The binder covered a largely helical surface of an RNA polymerase sigma factor from Eubacteriales, where exposed leucines, isoleucines and aromatic rings lay beside several charged side chains. The binder itself was a three-helix miniprotein of 84 residues.

The target sequence was: MSEEIENITYFSKTDLLHEIILDEEKNALWNALRKLSDKKREVILLQYFAGFDQRKIAAVLQITPENVRILSYRAKKELKKLLGGERKL

The starting binder was: SPLEGLSPEERALRLQLEPPKPSFVRVLLKTGEYYERTGEEPEGPTSREFARLARRAKRAADRGDQAAVDETAFEASVAFQLLL

Modelled complex:
């Protein structure tokens, strides 16, 4: 098992997959994100990975800034519930 | 064989690393369009990495190369998972 993983010499995909396998918190969060509705997921992705503020997210998704705020709040609340309320997102 | 690139544990995780949902691809393409249109510089290393992938996906889409879009979207999803 561990020996087989060490014998994989590709650094890109193999190293990345190995890191994901070993991080239960990342796996749990990724799975929770997959359970969100499309709009909630889109807002969270833009907010945390693109680093966009609410107005920029609204422009990109062609929705109102108020809808972005509501979707963000609901998405975070749903993620907390899915992760047992102890996740620091 | 166990050495066909993935251990049994890696195969199980590989199956969980499904293709990115259409909403993720949409975000990636719209973000690439945003950065190409505005010329804005992303802030921070996470945003820079995502912007590079988003621009690559947008350029692939512009030339009609769906395989490159899908490959870029997969790479972005893996990078996203590593940054969580």
């Amino acid at each position: 098992m561990s020996e087989e993983i060490e014998n994989i010499t590709y650094f890109s995909k193999t190293d990345l997959l190995h890191e994901i396998i070993l991080d239960e918190e990342k796996n749990a969060l990724w799975n929770a994100l997959r359970k969100l509705s499309d709009k909630k997921r889109e807002v969270i992705l833009l907010q945390y990975f693109a680093g966009f503020d609410q107005r920029k997210i609204a422009a990109v998704l062609q929705i109102t800034p108020e809808n972005v705020r509501i979707l963000s709040y609901r998405a975070k609340k749903e993620l907390k519930k899915l992760l047992g309320g102890e996740r620091k997102l | 064989s166990p050495l066909e690139g993935l251990s049994p544990e890696e195969r199980a995780l590989r199956l969980q690393l499904e293709p990115p949902k259409p909403s993720f691809v949409r975000v990636l393409l719209k973000t690439g369009e945003y950065y190409e249109r505005t010329g804005e510089e992303p802030e921070g290393p996470t945003s820079r990495e995502f912007a590079r992938l988003a621009r690559r996906a947008k350029r692939a889409a512009d030339r009609g190369d769906q395989a490159a879009v899908d490959e870029t979207a997969f790479e972005a999803s893996v990078a996203f998972q590593l940054l969580l």

All structures and outcomes described here were computed from models of the interface, not measured. Each variant was made from the incumbent, the best design so far, and compared with it. Mutations were always in the binder; residues in three-letter form are the target's unless assigned to the binder.

The first variant changed glycine 5 to glutamine and serine 7 to alanine, both outside the interface, and serine 23 to tyrosine. Serine 23 had touched Asp38 and Glu42 and hydrogen-bonded to Arg41. Predicted binding was far weaker than the incumbent's. The tyrosine lay against Trp30, Arg34, Arg41 and Leu45 in a shifted pose, without the hydrogen bond, suggesting that this charged site suited a small polar residue.

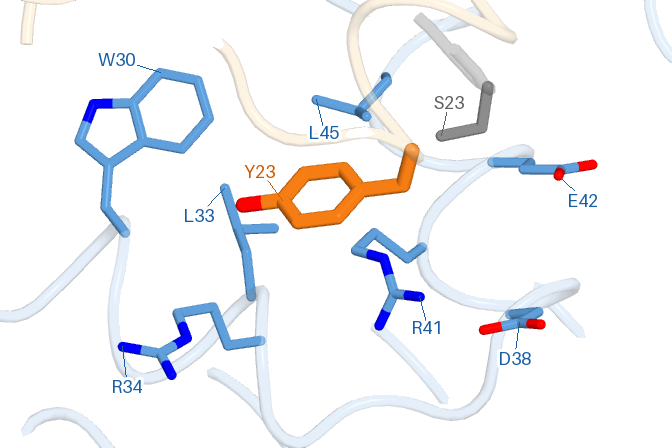
Serine 23 to tyrosine near Asp38, Arg41 and Glu42, with the old side chain gray, the new one orange and target residues blue. Each close-up shows one of several predicted models, with close polar atoms joined by dashes; some don't hold up in repeat predictions, and the text doesn't count them.

Proline 2 to arginine was paired with valine 78 to tyrosine; only the valine had reached the target, grazing Ile20. After these mutations, the binder was predicted to bind more loosely. Neither new residue made steady contact, but the pose moved and the binder's Ser77 left Trp30, perhaps to accommodate the ring.

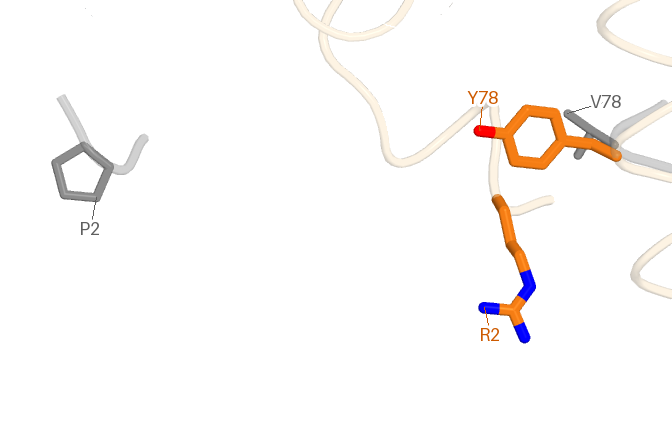
Proline 2 to arginine and valine 78 to tyrosine, with the old binder laid onto the new pose and no target residue close enough to draw.

Glutamate 18 to leucine, valine 78 to phenylalanine and leucine 83 to glutamate replaced light contacts with Arg34 and Ile20 and firmer packing on Phe49, respectively. Modelled with the target, this variant seemed a much weaker binder. The pose shifted and none of the new residues held a contact. A carboxylate was probably a poor partner for the Phe49 ring.

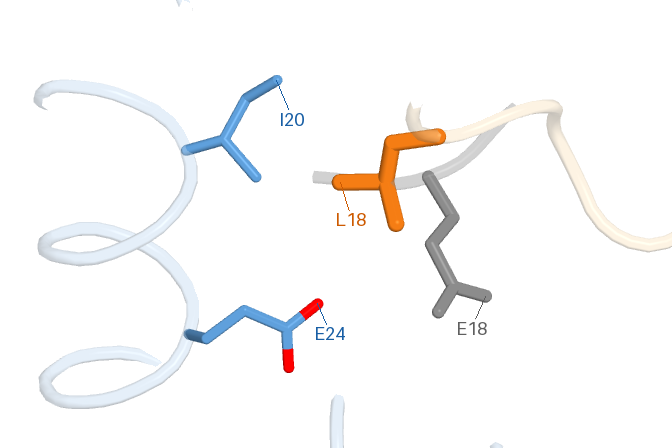
Glutamate 18 to leucine near Ile20 and Glu24, with the old binder laid onto the new pose.

Glutamate 9 to phenylalanine, at a position without contacts, accompanied glutamine 81 to leucine and leucine 82 to tyrosine. The glutamine had touched Ile20 and Trp30; leucine 82 had touched Leu16 and Ile20, with a backbone hydrogen bond to Lys26. Against the incumbent, the variant lost on predicted affinity. Position 81 kept only Trp30 and the tyrosine merely brushed Lys26, so reduced cover of the hydrophobic patch was a plausible cause.

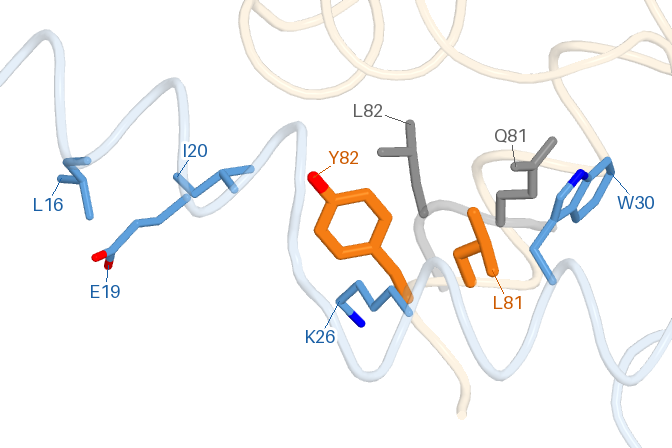
Glutamine 81 to leucine and leucine 82 to tyrosine near Leu16, Ile20, Lys26 and Trp30.

Another variant combined leucine 13 to glycine, threonine 46 to valine, serine 47 to arginine and glutamine 81 to glutamate. The leucine had been free of the target, the threonine had skimmed Tyr48 and Phe49, the serine had hydrogen-bonded to the Ala50 backbone, and the glutamine had met Ile20 and Trp30. Computed binding fell far below the incumbent's. No reliable bound arrangement emerged, so contacts could not explain the result.

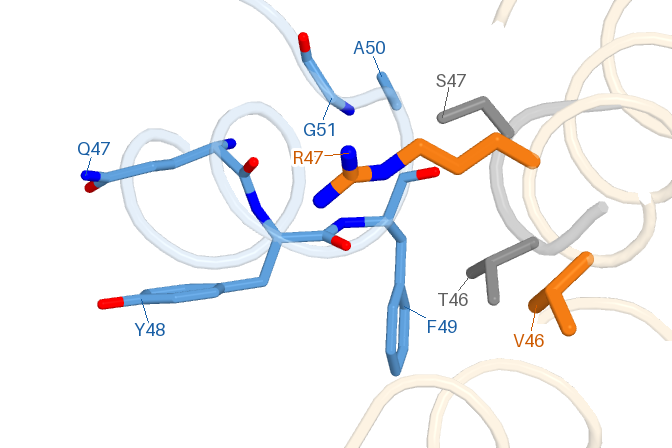
Serine 47 to arginine and threonine 46 to valine near Tyr48, Phe49 and Ala50, with the variant laid onto the earlier pose.

Glutamate 10 to aspartate, away from the target, came with lysine 30 to glutamate, glutamate 40 to glutamine and leucine 84 to phenylalanine. The lysine had rested on Val60, glutamate 40 had formed a salt bridge with Lys56, and the leucine had contacted Leu29, Trp30 and Phe49. The binder was then expected to hold more loosely. In a shifted pose, the phenylalanine met Lys26 and Phe49, while the salt bridge and the binder's Ser47 hydrogen bond disappeared. Either loss might have contributed.

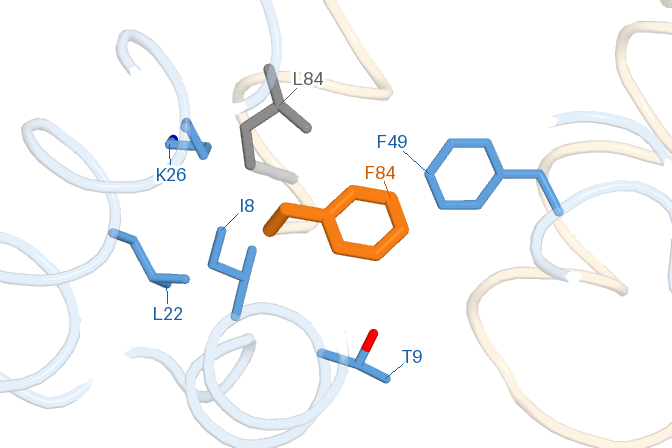
Leucine 84 to phenylalanine near Leu22, Lys26 and Phe49, with the old binder laid onto the new pose.

Leucine 13 to asparagine, serine 47 to tyrosine, phenylalanine 50 to leucine and phenylalanine 80 to glycine were tested together. Position 13 had no partner, the serine had bonded to Ala50, and both rings had lain on Phe49, also reaching Ala50 and Leu33, respectively. The modelled variant appeared a weaker binder. The pose moved and the tyrosine bonded to the Tyr48 backbone, but leucine 50 kept only Phe49 and the glycine made little contact. The new bond apparently could not offset the lost packing.

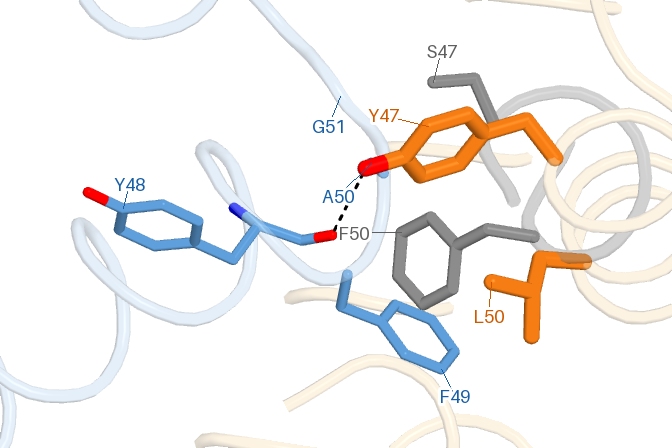
Serine 47 to tyrosine and phenylalanine 50 to leucine beside Tyr48, Phe49, Ala50 and Gly51.

Threonine 31 to alanine and glutamine 81 to methionine altered residues that had touched Phe52, and Ile20 and Trp30, respectively. The variant won on predicted affinity and became the incumbent. The alanine only grazed Leu46 and Val60, while the methionine kept both partners; the binder's Leu13 and Ala79 gained His18 and Phe49. A flexible, nonpolar chain plausibly suited the Ile20 patch better than an amide, although neither mutation was tested alone.

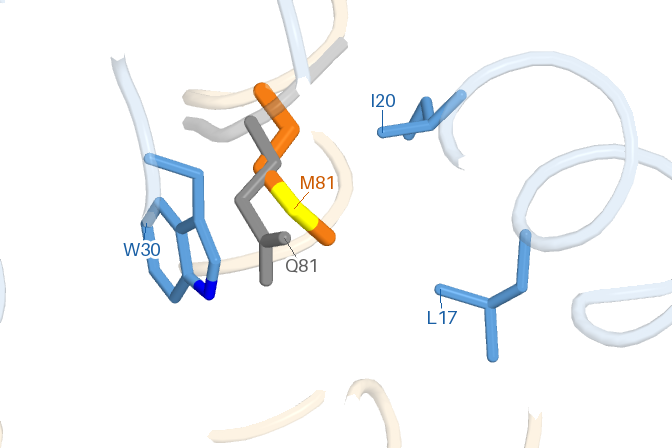
Glutamine 81 to methionine near Leu17, Ile20 and Trp30.

Leucine 13 to histidine, glutamate 40 to aspartate, phenylalanine 50 to methionine and leucine 83 to methionine followed. The old residues had engaged, in order, His18 and Ile21, Lys56, Phe49 and Ala50, and Phe49. Binding was predicted to be far weaker than the incumbent's. The salt bridge survived and both methionines reached Phe49, but the histidine made no steady contact, position 50 lost Ala50, and the binder's Thr46 and Ala79 left Phe49. Thinner packing was the likely cost.

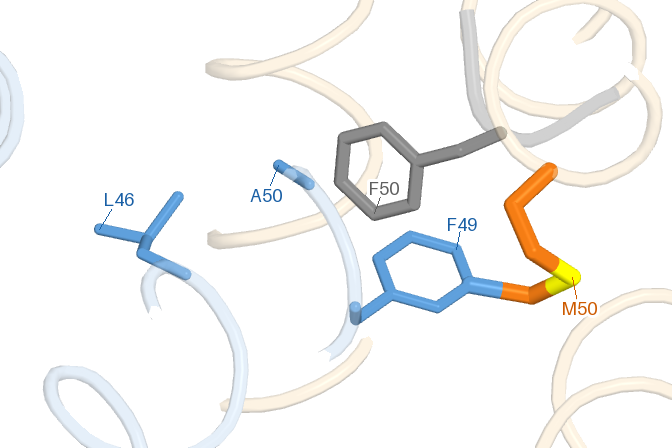
Phenylalanine 50 to methionine near Leu46, Phe49 and Ala50.

Tyrosine 34 to glutamine, at a position touching Phe52, Lys56 and Val60, was paired with phenylalanine 74 to methionine, which lay off the interface. Afterwards, the binder was expected to bind less tightly. The glutamine retained all three neighbours, though presumably with less nonpolar surface, and the binder lost its Leu13 contacts and Ser47 hydrogen bond.

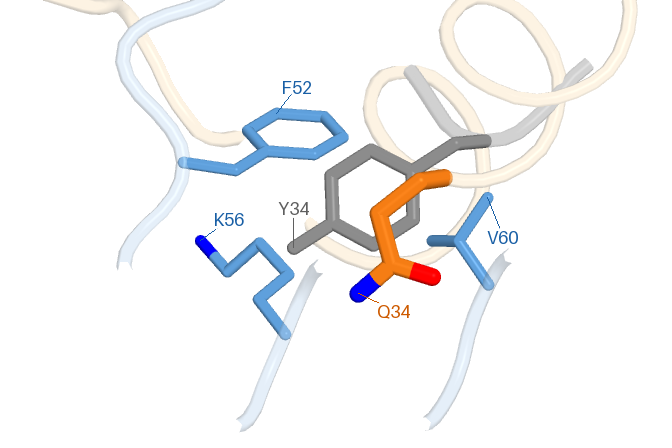
Tyrosine 34 to glutamine near Phe52, Lys56 and Val60.

Glutamate 18 to isoleucine and leucine 84 to valine replaced a salt bridge partner of Arg34 and a neighbour of Leu29. In the model, this variant seemed to bind about as well, and the incumbent stayed. The salt bridge went, but the valine kept Leu29 and formed a backbone hydrogen bond to Lys26, so gains and losses may have balanced.

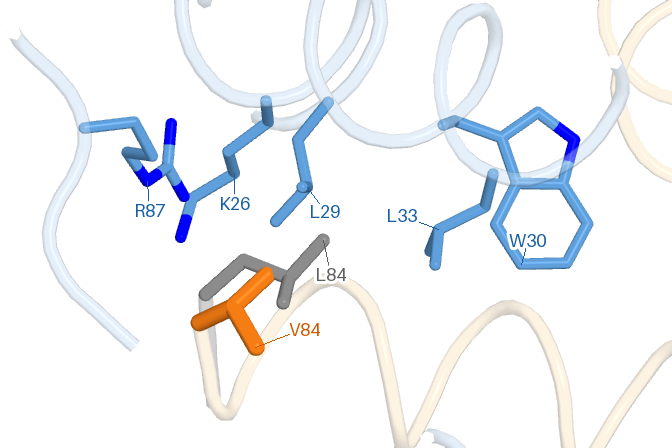
Leucine 84 to valine near Lys26, Leu29, Trp30 and Leu33.

Glutamine 16 to leucine came with glutamate 49 to lysine; the glutamine had brushed Ile21 and Asn27, and the glutamate had no partner. The variant tied on predicted affinity and was not kept. The leucine settled against Asn27 and the binder's Leu17 gained Trp30, perhaps offsetting the loss of its Glu18 salt bridge to Arg34.

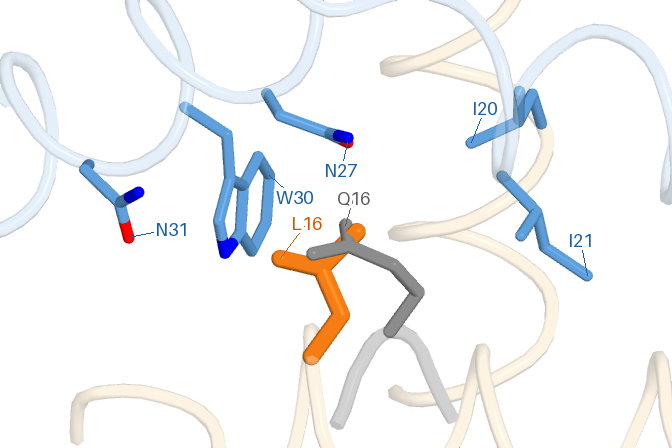
Glutamine 16 to leucine near Ile21, Asn27 and Trp30.

Glutamate 75 to arginine, alanine 76 to leucine and leucine 84 to methionine affected a position without contacts, one just reaching Phe49 and one against Leu29. Computed binding was weaker than the incumbent's. The new leucine packed against Phe49 and the methionine kept Leu29. Although the binder's Leu13 left His18, the contacts offered no clear explanation.

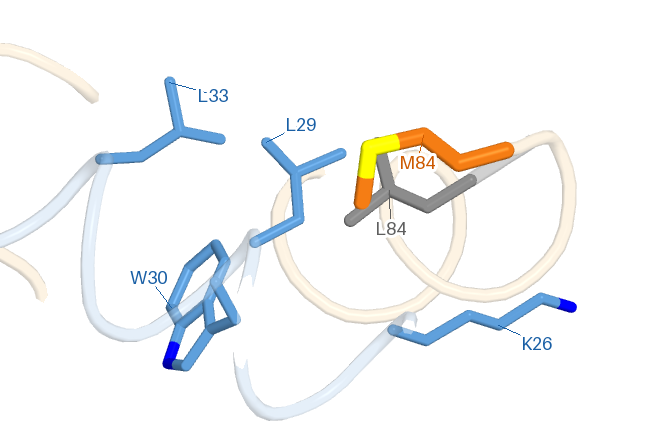
Leucine 84 to methionine near Lys26, Leu29, Trp30 and Leu33.

Glutamine 16 to leucine recurred with tyrosine 35 to leucine, threonine 72 to isoleucine and serine 77 to phenylalanine. The glutamine had grazed Ile21 and Asn27, the tyrosine had touched Phe52, the threonine nothing, and the serine Trp30. After these mutations, the binder was predicted to bind more tightly, and all four were carried forward. Leucine 16 only skimmed Ile21, leucine 35 kept Phe52, and the phenylalanine lay against Trp30. Since leucine 16 had earlier featured in a tie, the new aromatic pairing was an attractive, though unisolated, explanation.

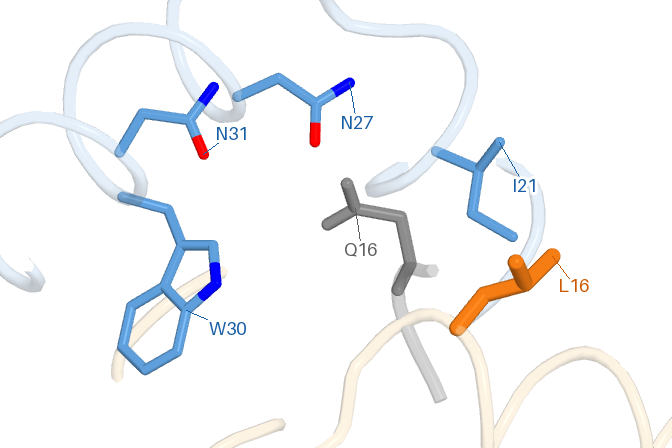
Glutamine 16 to leucine beside Ile21, Asn27, Trp30 and Asn31.

Proline 20 to phenylalanine, phenylalanine 74 to tyrosine and leucine 82 to lysine came next. The proline had touched Trp30 and Arg41, the phenylalanine Leu17, and the leucine Leu16 and Ile20, with a backbone bond to Lys26. The modelled variant appeared a stronger binder and became the incumbent. The new phenylalanine spanned Trp30, Leu33, Arg34 and Arg41, whereas the tyrosine lost contact and the lysine kept only Leu16. Broader packing at position 20, and new contacts from the first helix to Leu16 and Leu17, probably outweighed those losses.

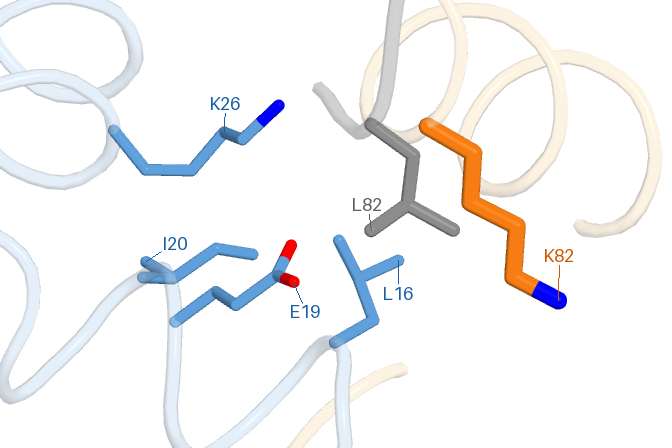
Leucine 82 to lysine near Leu16, Glu19, Ile20 and Lys26.

Proline 19 to aspartate, lysine 30 to arginine and serine 47 to glycine changed residues that had touched Arg34, touched Leu61 and hydrogen-bonded to Ala50, respectively. The variant lost to the incumbent on predicted affinity. The aspartate formed a salt bridge with Arg34, but the arginine only brushed Val60 and the glycine lacked the serine's bond. The added charge pair apparently did not compensate.

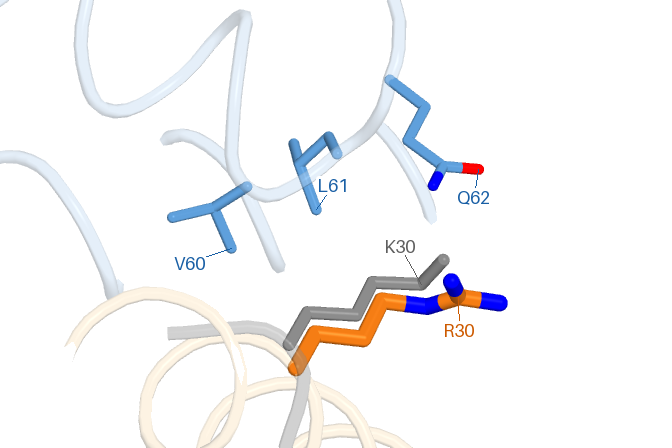
Lysine 30 to arginine near Val60, Leu61 and Gln62.

Leucine 13 to valine, arginine 26 to leucine, phenylalanine 50 to tryptophan and leucine 84 to arginine were combined. The old residues had engaged, in order, Leu16 and Leu17; Glu42, through a salt bridge; Phe49 and Ala50; and Leu29, Leu89 and Lys26. Predicted binding was far weaker than the incumbent's. In a shifted pose, the valine met Leu17, Ile20 and Ile21, and the tryptophan kept its partners. The salt bridge vanished and arginine 84 touched only Lys26, suggesting that charge had been removed where it helped and added where it did not.

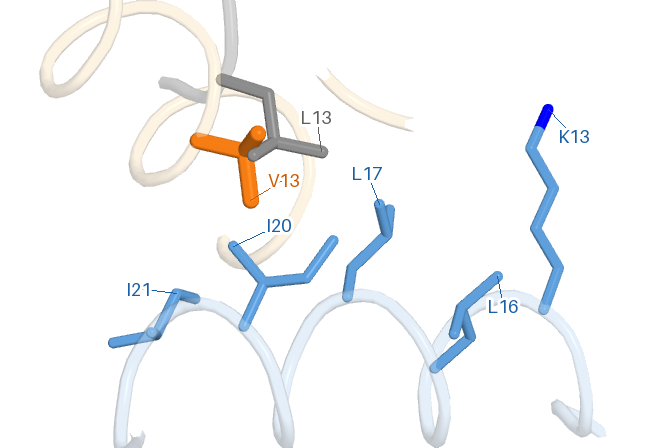
Leucine 13 to valine near Leu16, Leu17, Ile20 and Ile21.

The best design was therefore the variant that introduced phenylalanine 20, carrying nine mutations from three accepted steps. Its interface was modelled with confidence, and its predicted binding was far stronger than that of the starting design.

Its sequence was: SPLEGLSPEERALRLLLEPFKPSFVRVLLKAGEYLERTGEEPEGPTSREFARLARRAKRAADRGDQAAVDEIAYEAFVAFMKLL

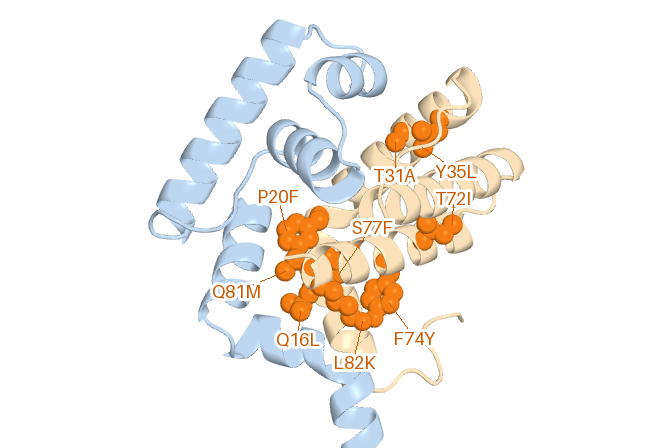
The whole final complex, with the target pale blue, the binder pale orange and side chains that differ from the start as orange spheres.

Because mutations came in groups, the preferences of this target remained inferences. The predictions favored nonpolar cover of two regions. Around Trp30 and the neighbouring leucines and Ile20, they favored phenylalanines at binder positions 20 and 77, methionine at 81, leucine at 13 and leucine or valine at 84. Around Phe49, they favored phenylalanines at 50 and 80 and leucine at 83. Nearby, the binder's Phe24 and Val27 covered Leu45, and its Tyr34 covered Val60.

The favored polar contacts were small serines at binder positions 23 and 47, bonding to Arg41 and the Ala50 backbone, arginine at 26 opposite Glu42, and an acidic residue at 40 opposite Lys56. The predictions argued against replacing those serines, placing aromatic rings at 78, exchanging phenylalanine 50, or introducing charge at 81, 83 or 84.